Scientist: A tryptophan on a helix near the C terminus marks the binding site on our target, a bacterial YdhG-like domain-containing protein. The binder is a nanobody, numbered sequentially along its chain.

The target is: MRKSPEVDAYIAAQPPQARQALETLRACIRRATPDVHELMNYNIPAFALVEGGKRDQQIMIAGYAKHVGFYPHPDTIEAFADRLADFTFAKGSIQFPLNRPIPEDLVEAMTRYRWLQLHPQ

The starting binder is: QVQLVESGGGLVQAGGSLRLSCAASGFTFSPDYMGWYRQAPGKQRELVAAIIKEGKTVYADFVEGRFTISRGNAKNTVYLQMNSLSVEDTAVYYCATLYISSSGRTYDYWGQGTQVTVSS

Colleague: The structures and binding effects are all model predictions, so experiments might show something different. Each trial mutates the best binder so far, the template, and is compared with it.

Scientist: Take Tyr33Phe/Leu98Phe. In CDR1, Tyr33 hydrogen-bonds to the target's Ala32 backbone and touches its Arg112; in CDR3, Leu98 lies against target Arg112 and Tyr113. Should this variant bind worse?

Colleague: Yes, it is predicted to bind worse, and has no reliable pose. Losing the hydroxyl or crowding position 98 could be responsible.

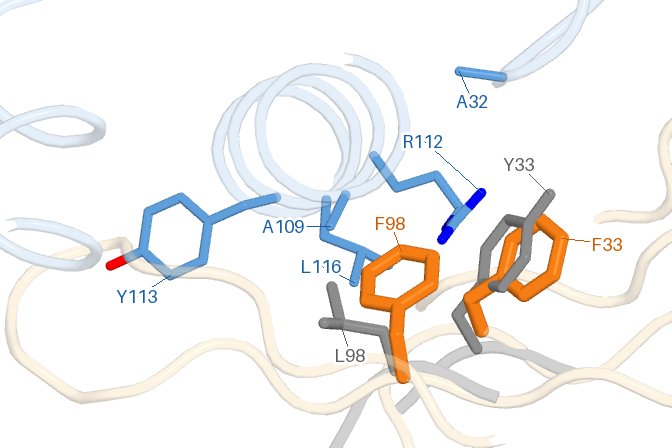
Tyr33Phe/Leu98Phe overlaid on the template's pose near target Ala32, Arg112 and Tyr113, with old side chains gray, new ones orange and target residues blue. Each close-up shows one of several predicted models, with close polar atoms joined by dashes; only those that persist from model to model count as bonds in the text.

Scientist: In CDR3, Arg105 forms a salt bridge with target Asp82, and Thr106 rests on target Phe80 and Tyr113. Does Arg105Lys/Thr106Met change the binder's hold?

Colleague: Yes, its predicted hold weakens. The placement is uncertain, but lysine may bridge less well, or methionine may be too long.

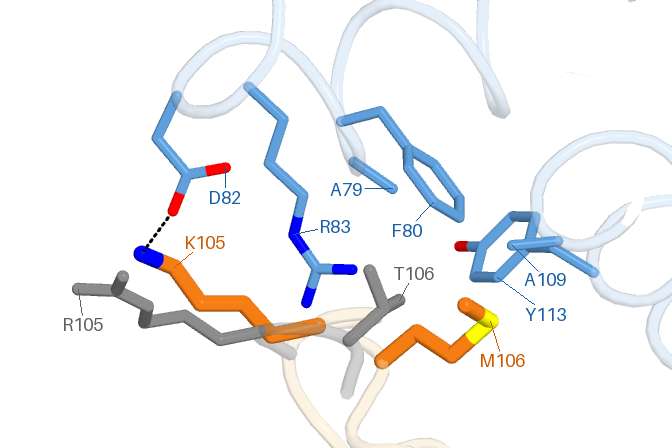
Arg105Lys/Thr106Met beside target Phe80, Asp82 and Tyr113.

Scientist: Ile52 in CDR2 sits against target Trp115 and Leu116. How does Ile52Met change binding?

Colleague: It erodes predicted binding. No dependable pose emerges, though flexible methionine may fit this hydrophobic patch less well than a compact, branched side chain.

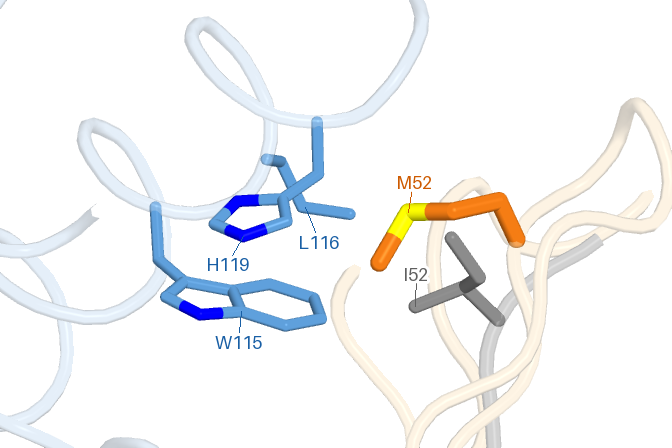
Ile52Met beside target Trp115, Leu116 and His119.

Scientist: Thr106Ala trims the residue against target Phe80 and Tyr113. Should it bind worse than the template?

Colleague: No, it is predicted to bind far better, and becomes the template. Ala106 keeps both aromatic contacts and adds a backbone-to-backbone hydrogen bond with target Ala79. Binder Arg105 gains a hydrogen bond to the target's Glu78 backbone, and binder Gln44 one to target Arg31. Binder Tyr33 loses its bond to target Ala32, and binder Leu47 and Arg45 move out of contact with target Arg31, the latter easing a meeting of like charges. The smaller side chain probably lets CDR3 settle closer.

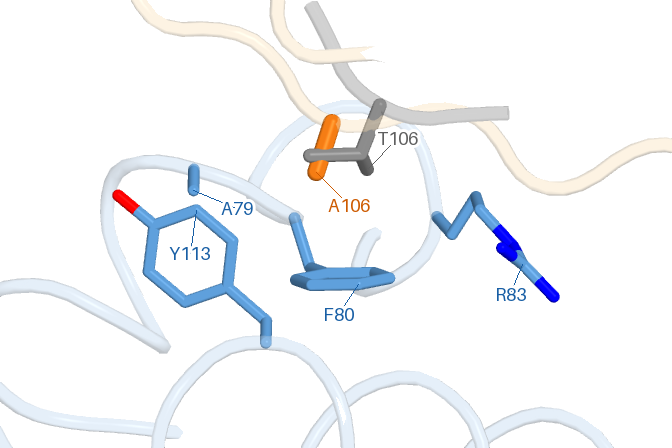
Thr106Ala beside target Ala79, Phe80 and Tyr113.

Scientist: Binder Arg105 now reaches target Glu78 and Asp82, while binder Asp108 pairs with target Arg83. With Arg105Val/Asp108Tyr, does it hold on differently?

Colleague: Yes, it loses much of its modelled hold, with no trustworthy pose. Neither replacement can form a salt bridge, which plausibly explains the loss.

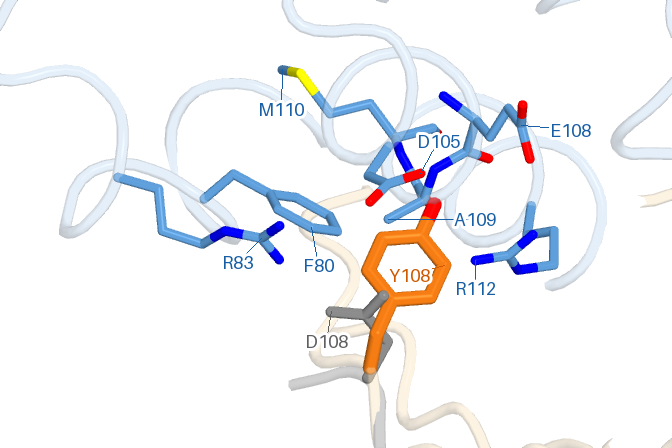
Asp108Tyr overlaid on the template's pose near target Arg83, Ala109 and Arg112.

Scientist: Binder Lys53 grazes target Gln121, and Asp108 has that bridge to target Arg83. What does Lys53His/Asp108Phe do?

Colleague: It weakens computed binding. The binder adopts a different pose, with His53 on target Gln14 and Pro15, and Phe108 on target Glu6 and Ala9. Losing the bridge may disfavor the original site, but neither mutation is isolated.

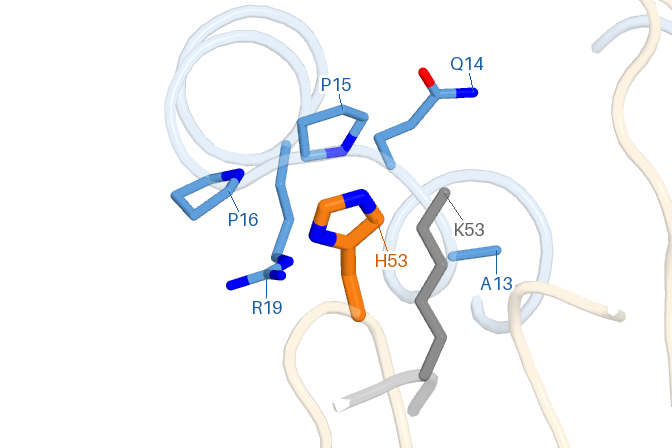
Lys53His near target Gln14 and Pro15, with the template overlaid on the variant's pose.

Scientist: Ile52Tyr/Val58Trp alters two CDR2 residues flanking target Trp115. Ile52 also meets target Leu116, and Val58 target Pro34. Should we expect weaker binding?

Colleague: Yes, far weaker in the prediction. Tyr52 keeps only Trp115, Trp58 finds no lasting contact, and binder Leu47 leaves target Thr33. Together, the rings are probably too bulky.

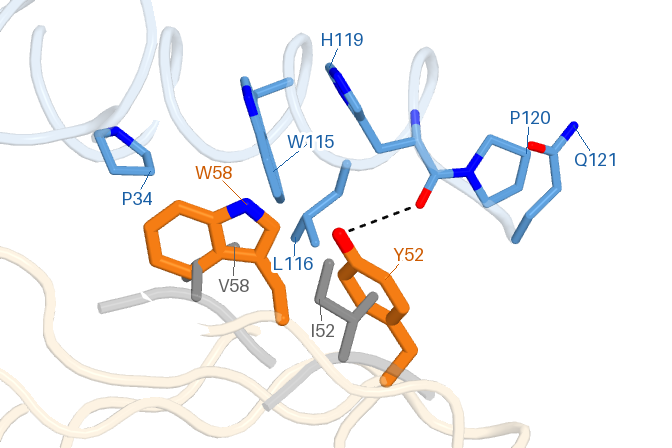
Ile52Tyr/Val58Trp beside target Pro34, Trp115 and Leu116.

Scientist: Arg105Asn/Ala106Leu replaces the arginine on target Glu78 and Asp82, and the alanine on target Ala79, Phe80 and Tyr113. Is the grip any different?

Colleague: Yes, the predicted grip is much poorer, and the pose is unresolved. Asparagine lacks arginine's charge and reach, while leucine may push the loop away.

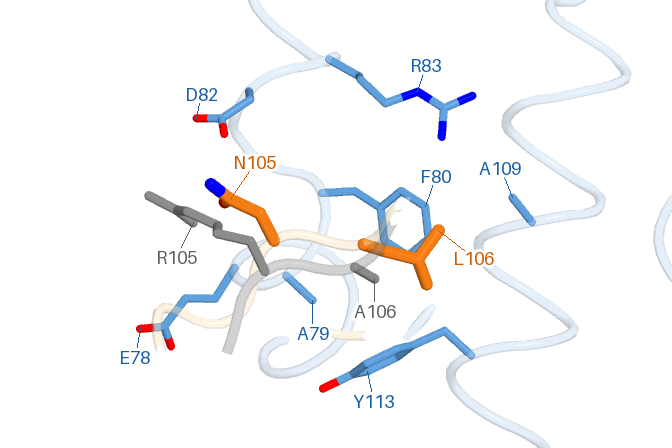
Arg105Asn/Ala106Leu overlaid on the template's pose near target Phe80, Asp82 and Tyr113.

Scientist: In CDR2, Glu54 touches target Gln121, and Val58 touches target Pro34 and Trp115. Briefly, how does Glu54Ser/Val58Ser affect binding?

Colleague: It boosts predicted binding, so both serines join Ala106 in the template. Ser54 stays on Gln121, and Ser58 keeps just Pro34. Binder Lys53 gains a backbone hydrogen bond to target Gln121, and framework Trp110 meets target Arg112. Smaller side chains may ease the fit, or removing a negative charge near the target's C terminus may help.

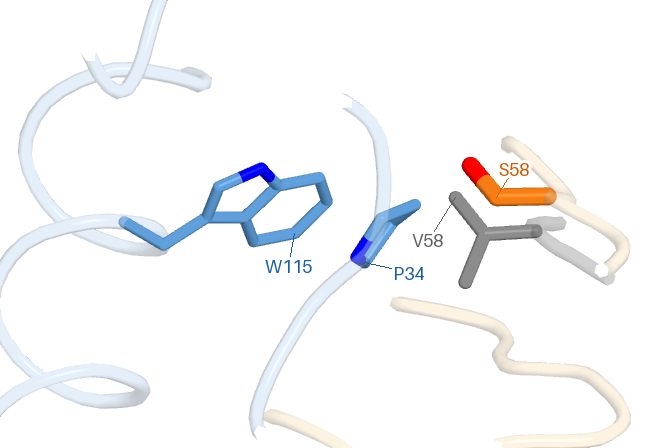
Val58Ser beside target Pro34 and Trp115.

Scientist: Binder Ile52 now contacts target Trp115, Leu116 and Gln121, and Arg105 still engages target Glu78 and Asp82. Would Ile52Thr/Arg105Val bind worse?

Colleague: Yes, it is computed to bind far worse. Binder Thr52 and Ser54 hydrogen-bond to Gln121, but position 52 loses its hydrophobic contacts, Val105 only brushes target Ala79 and Asp82, and binder Trp110 leaves target Arg112. The new bonds apparently cannot replace the lost packing and salt bridge.

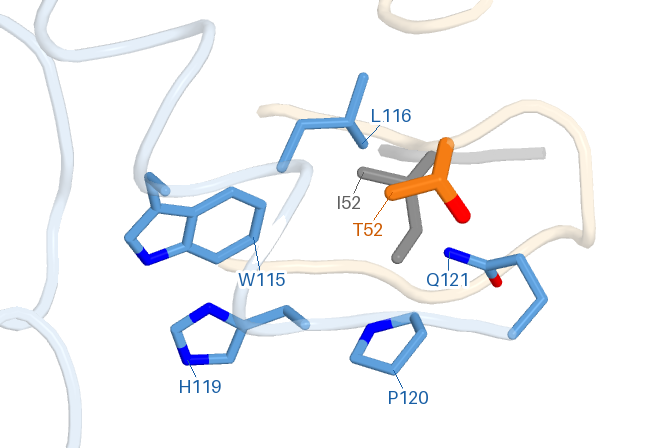
Ile52Thr beside target Trp115, Leu116 and Gln121.

Scientist: Lys56 in CDR2 only skims target His119. If we swap in Lys56Thr, does the hold change?

Colleague: Not really; it is predicted to be about the same, and the template stays. Thr56 has no persistent partner. Elsewhere, the binder gains contacts with target Arg31 and Trp115 and loses some with Arg112. Position 56 seems peripheral.

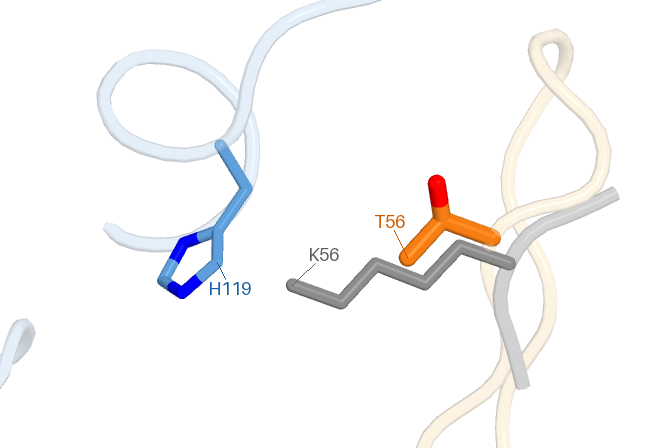
Lys56Thr beside target His119.

Scientist: Binder Ser54 lies against target Gln121, and Leu98 against target Arg112, Tyr113 and Leu116. What is the effect of Ser54Glu/Leu98Ile?

Colleague: It sharply erodes modelled binding. Glu54 still touches Gln121, but Ile98 retains only Arg112, and binder Asp108 leaves target Ala109. New contacts with target Arg31 and Met1 do not compensate. Isoleucine's branching may fit this helix poorly, although the restored negative charge could also matter.

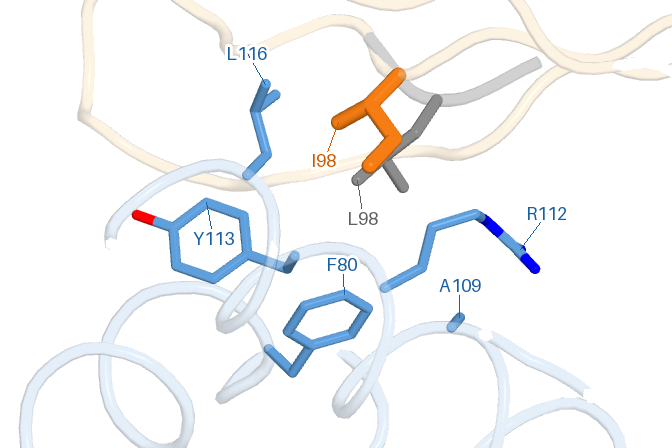
Leu98Ile beside target Arg112, Tyr113 and Leu116.

Scientist: Ile52Val shortens the side chain on target Trp115, Leu116 and Gln121. Should that bind worse?

Colleague: No, predicted binding is about the same, so the template keeps Ile52. Val52 reaches all three partners. Hydrogen bonds appear to target Ala32 and Gln121, while binder Tyr33 and Trp110 lose some packing. Valine probably works because it is also branched and nonpolar.

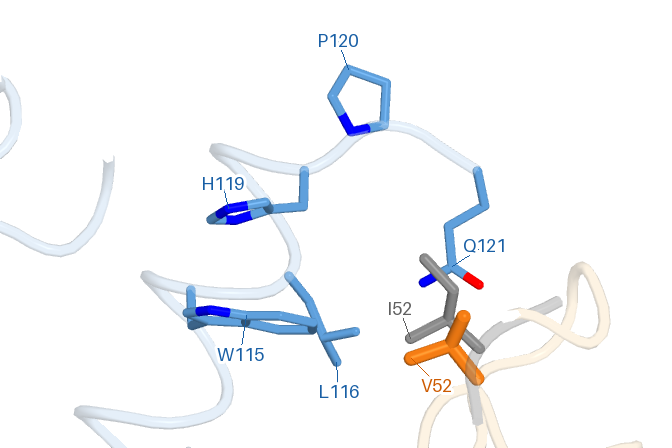
Ile52Val beside target Trp115, Leu116 and Gln121.

Scientist: Asp32 in CDR1 makes glancing contact with target Leu116 and Gln121. Does the Asp32Arg variant hold on any differently?

Colleague: Yes, it is expected to lose hold. Arg32 leans on Leu116 and binder Asp61 bonds to the target's Met1 backbone, but binder Leu98 and Trp110 both leave target Arg112. The long, positive side chain may shift the binder against that helix.

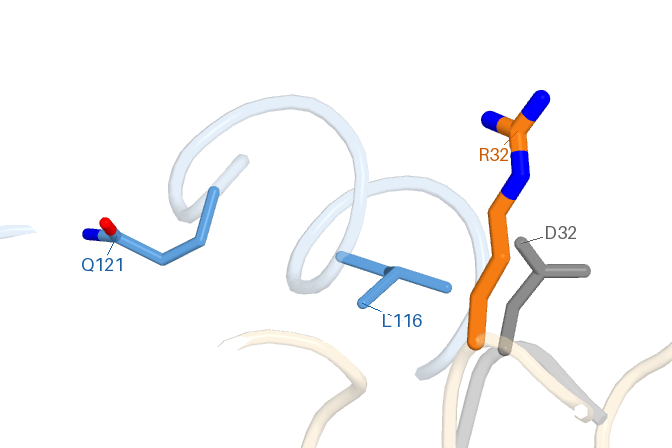
Asp32Arg beside target Leu116 and Gln121.

Scientist: Binder Lys53 bonds through its backbone to target Gln121, and Ala106 nestles against target Ala79, Phe80 and Tyr113. How does Lys53Met/Ala106Lys change binding?

Colleague: It greatly reduces predicted binding, leaving no clear pose. A long, charged lysine probably suits alanine's snug position badly, but Met53 may contribute.

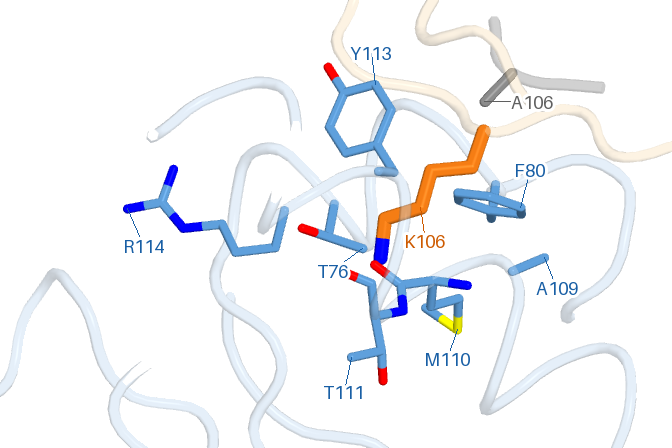
Ala106Lys overlaid on the template's pose near target Phe80, Ala109 and Tyr113.

Scientist: Ile52Glu/Leu98His changes the isoleucine on target Trp115, Leu116 and Gln121, and the leucine on target Arg112, Tyr113 and Leu116. Should it fall below the template?

Colleague: Yes, far below in predicted binding. The binder cannot be placed reliably; putting polar groups into two hydrophobic contacts is a likely cause.

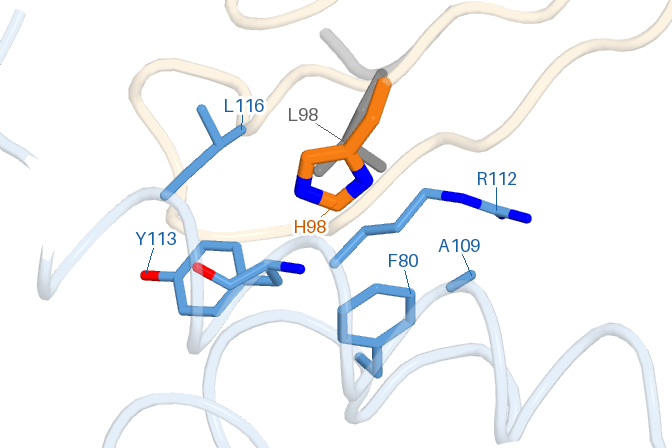
Leu98His overlaid on the template's pose near target Arg112, Tyr113 and Leu116.

Scientist: Binder Asp32 lightly touches target Leu116 and Gln121, while Tyr107 in CDR3 has no consistent target partner. Does Asp32Asn/Tyr107Asn alter the hold?

Colleague: Yes, the computed hold weakens. Asn32 keeps the same faint contacts, Asn107 grazes target Arg83, and binder Trp110 leaves target Arg112. These small shifts do not clearly explain the result.

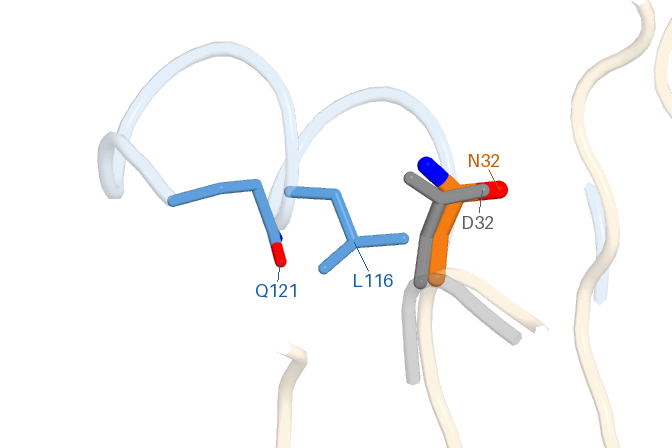
Asp32Asn beside target Leu116 and Gln121.

Scientist: Which design ranks best overall?

Colleague: Glu54Ser/Val58Ser/Thr106Ala. It is predicted to bind far better than the start, with moderate confidence in its modelled interface.

Its sequence is: QVQLVESGGGLVQAGGSLRLSCAASGFTFSPDYMGWYRQAPGKQRELVAAIIKSGKTSYADFVEGRFTISRGNAKNTVYLQMNSLSVEDTAVYYCATLYISSSGRAYDYWGQGTQVTVSS

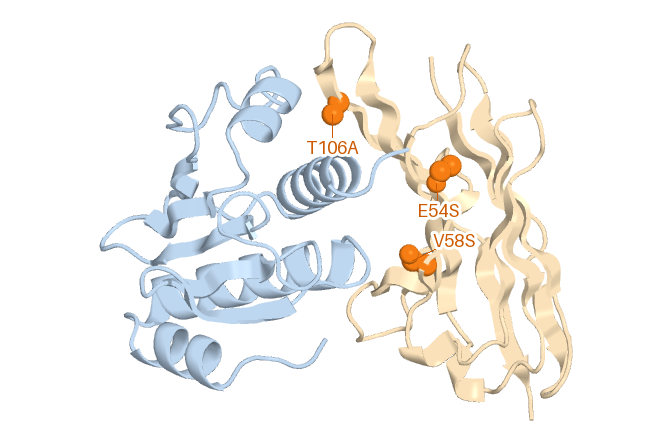
The whole complex, with the target pale blue, the binder pale orange and the Glu54Ser/Val58Ser/Thr106Ala side chains as orange spheres.

Scientist: So what does this target want from a binder?

Colleague: The predictions favor close hydrophobic packing along the target helix bearing Arg112, Tyr113, Trp115 and Leu116, supplied by binder Tyr33, Ile52, Leu98 and Ile100. Position 52 suits isoleucine or valine. The clearest preference is alanine at binder position 106, apparently small enough to fit against target Phe80 and Tyr113 while its backbone bonds to Ala79.

Around that core, they favor complementary charges: binder Arg105 with target Asp82, binder Asp108 with target Arg83, and framework Arg45 with target Asp105 and Glu108. Framework Tyr37, Leu47 and Trp110 add contacts, though no trial mutates the framework. Serines at binder positions 54 and 58 are favored as a pair, and 56 tolerates threonine.

They argue against methionine at binder position 52 and arginine at 32. They also disfavor bulk at 52, 58 or 106, polar residues at 52, replacing Leu98, and giving up the CDR3 salt bridges, although those warnings rest on paired mutations.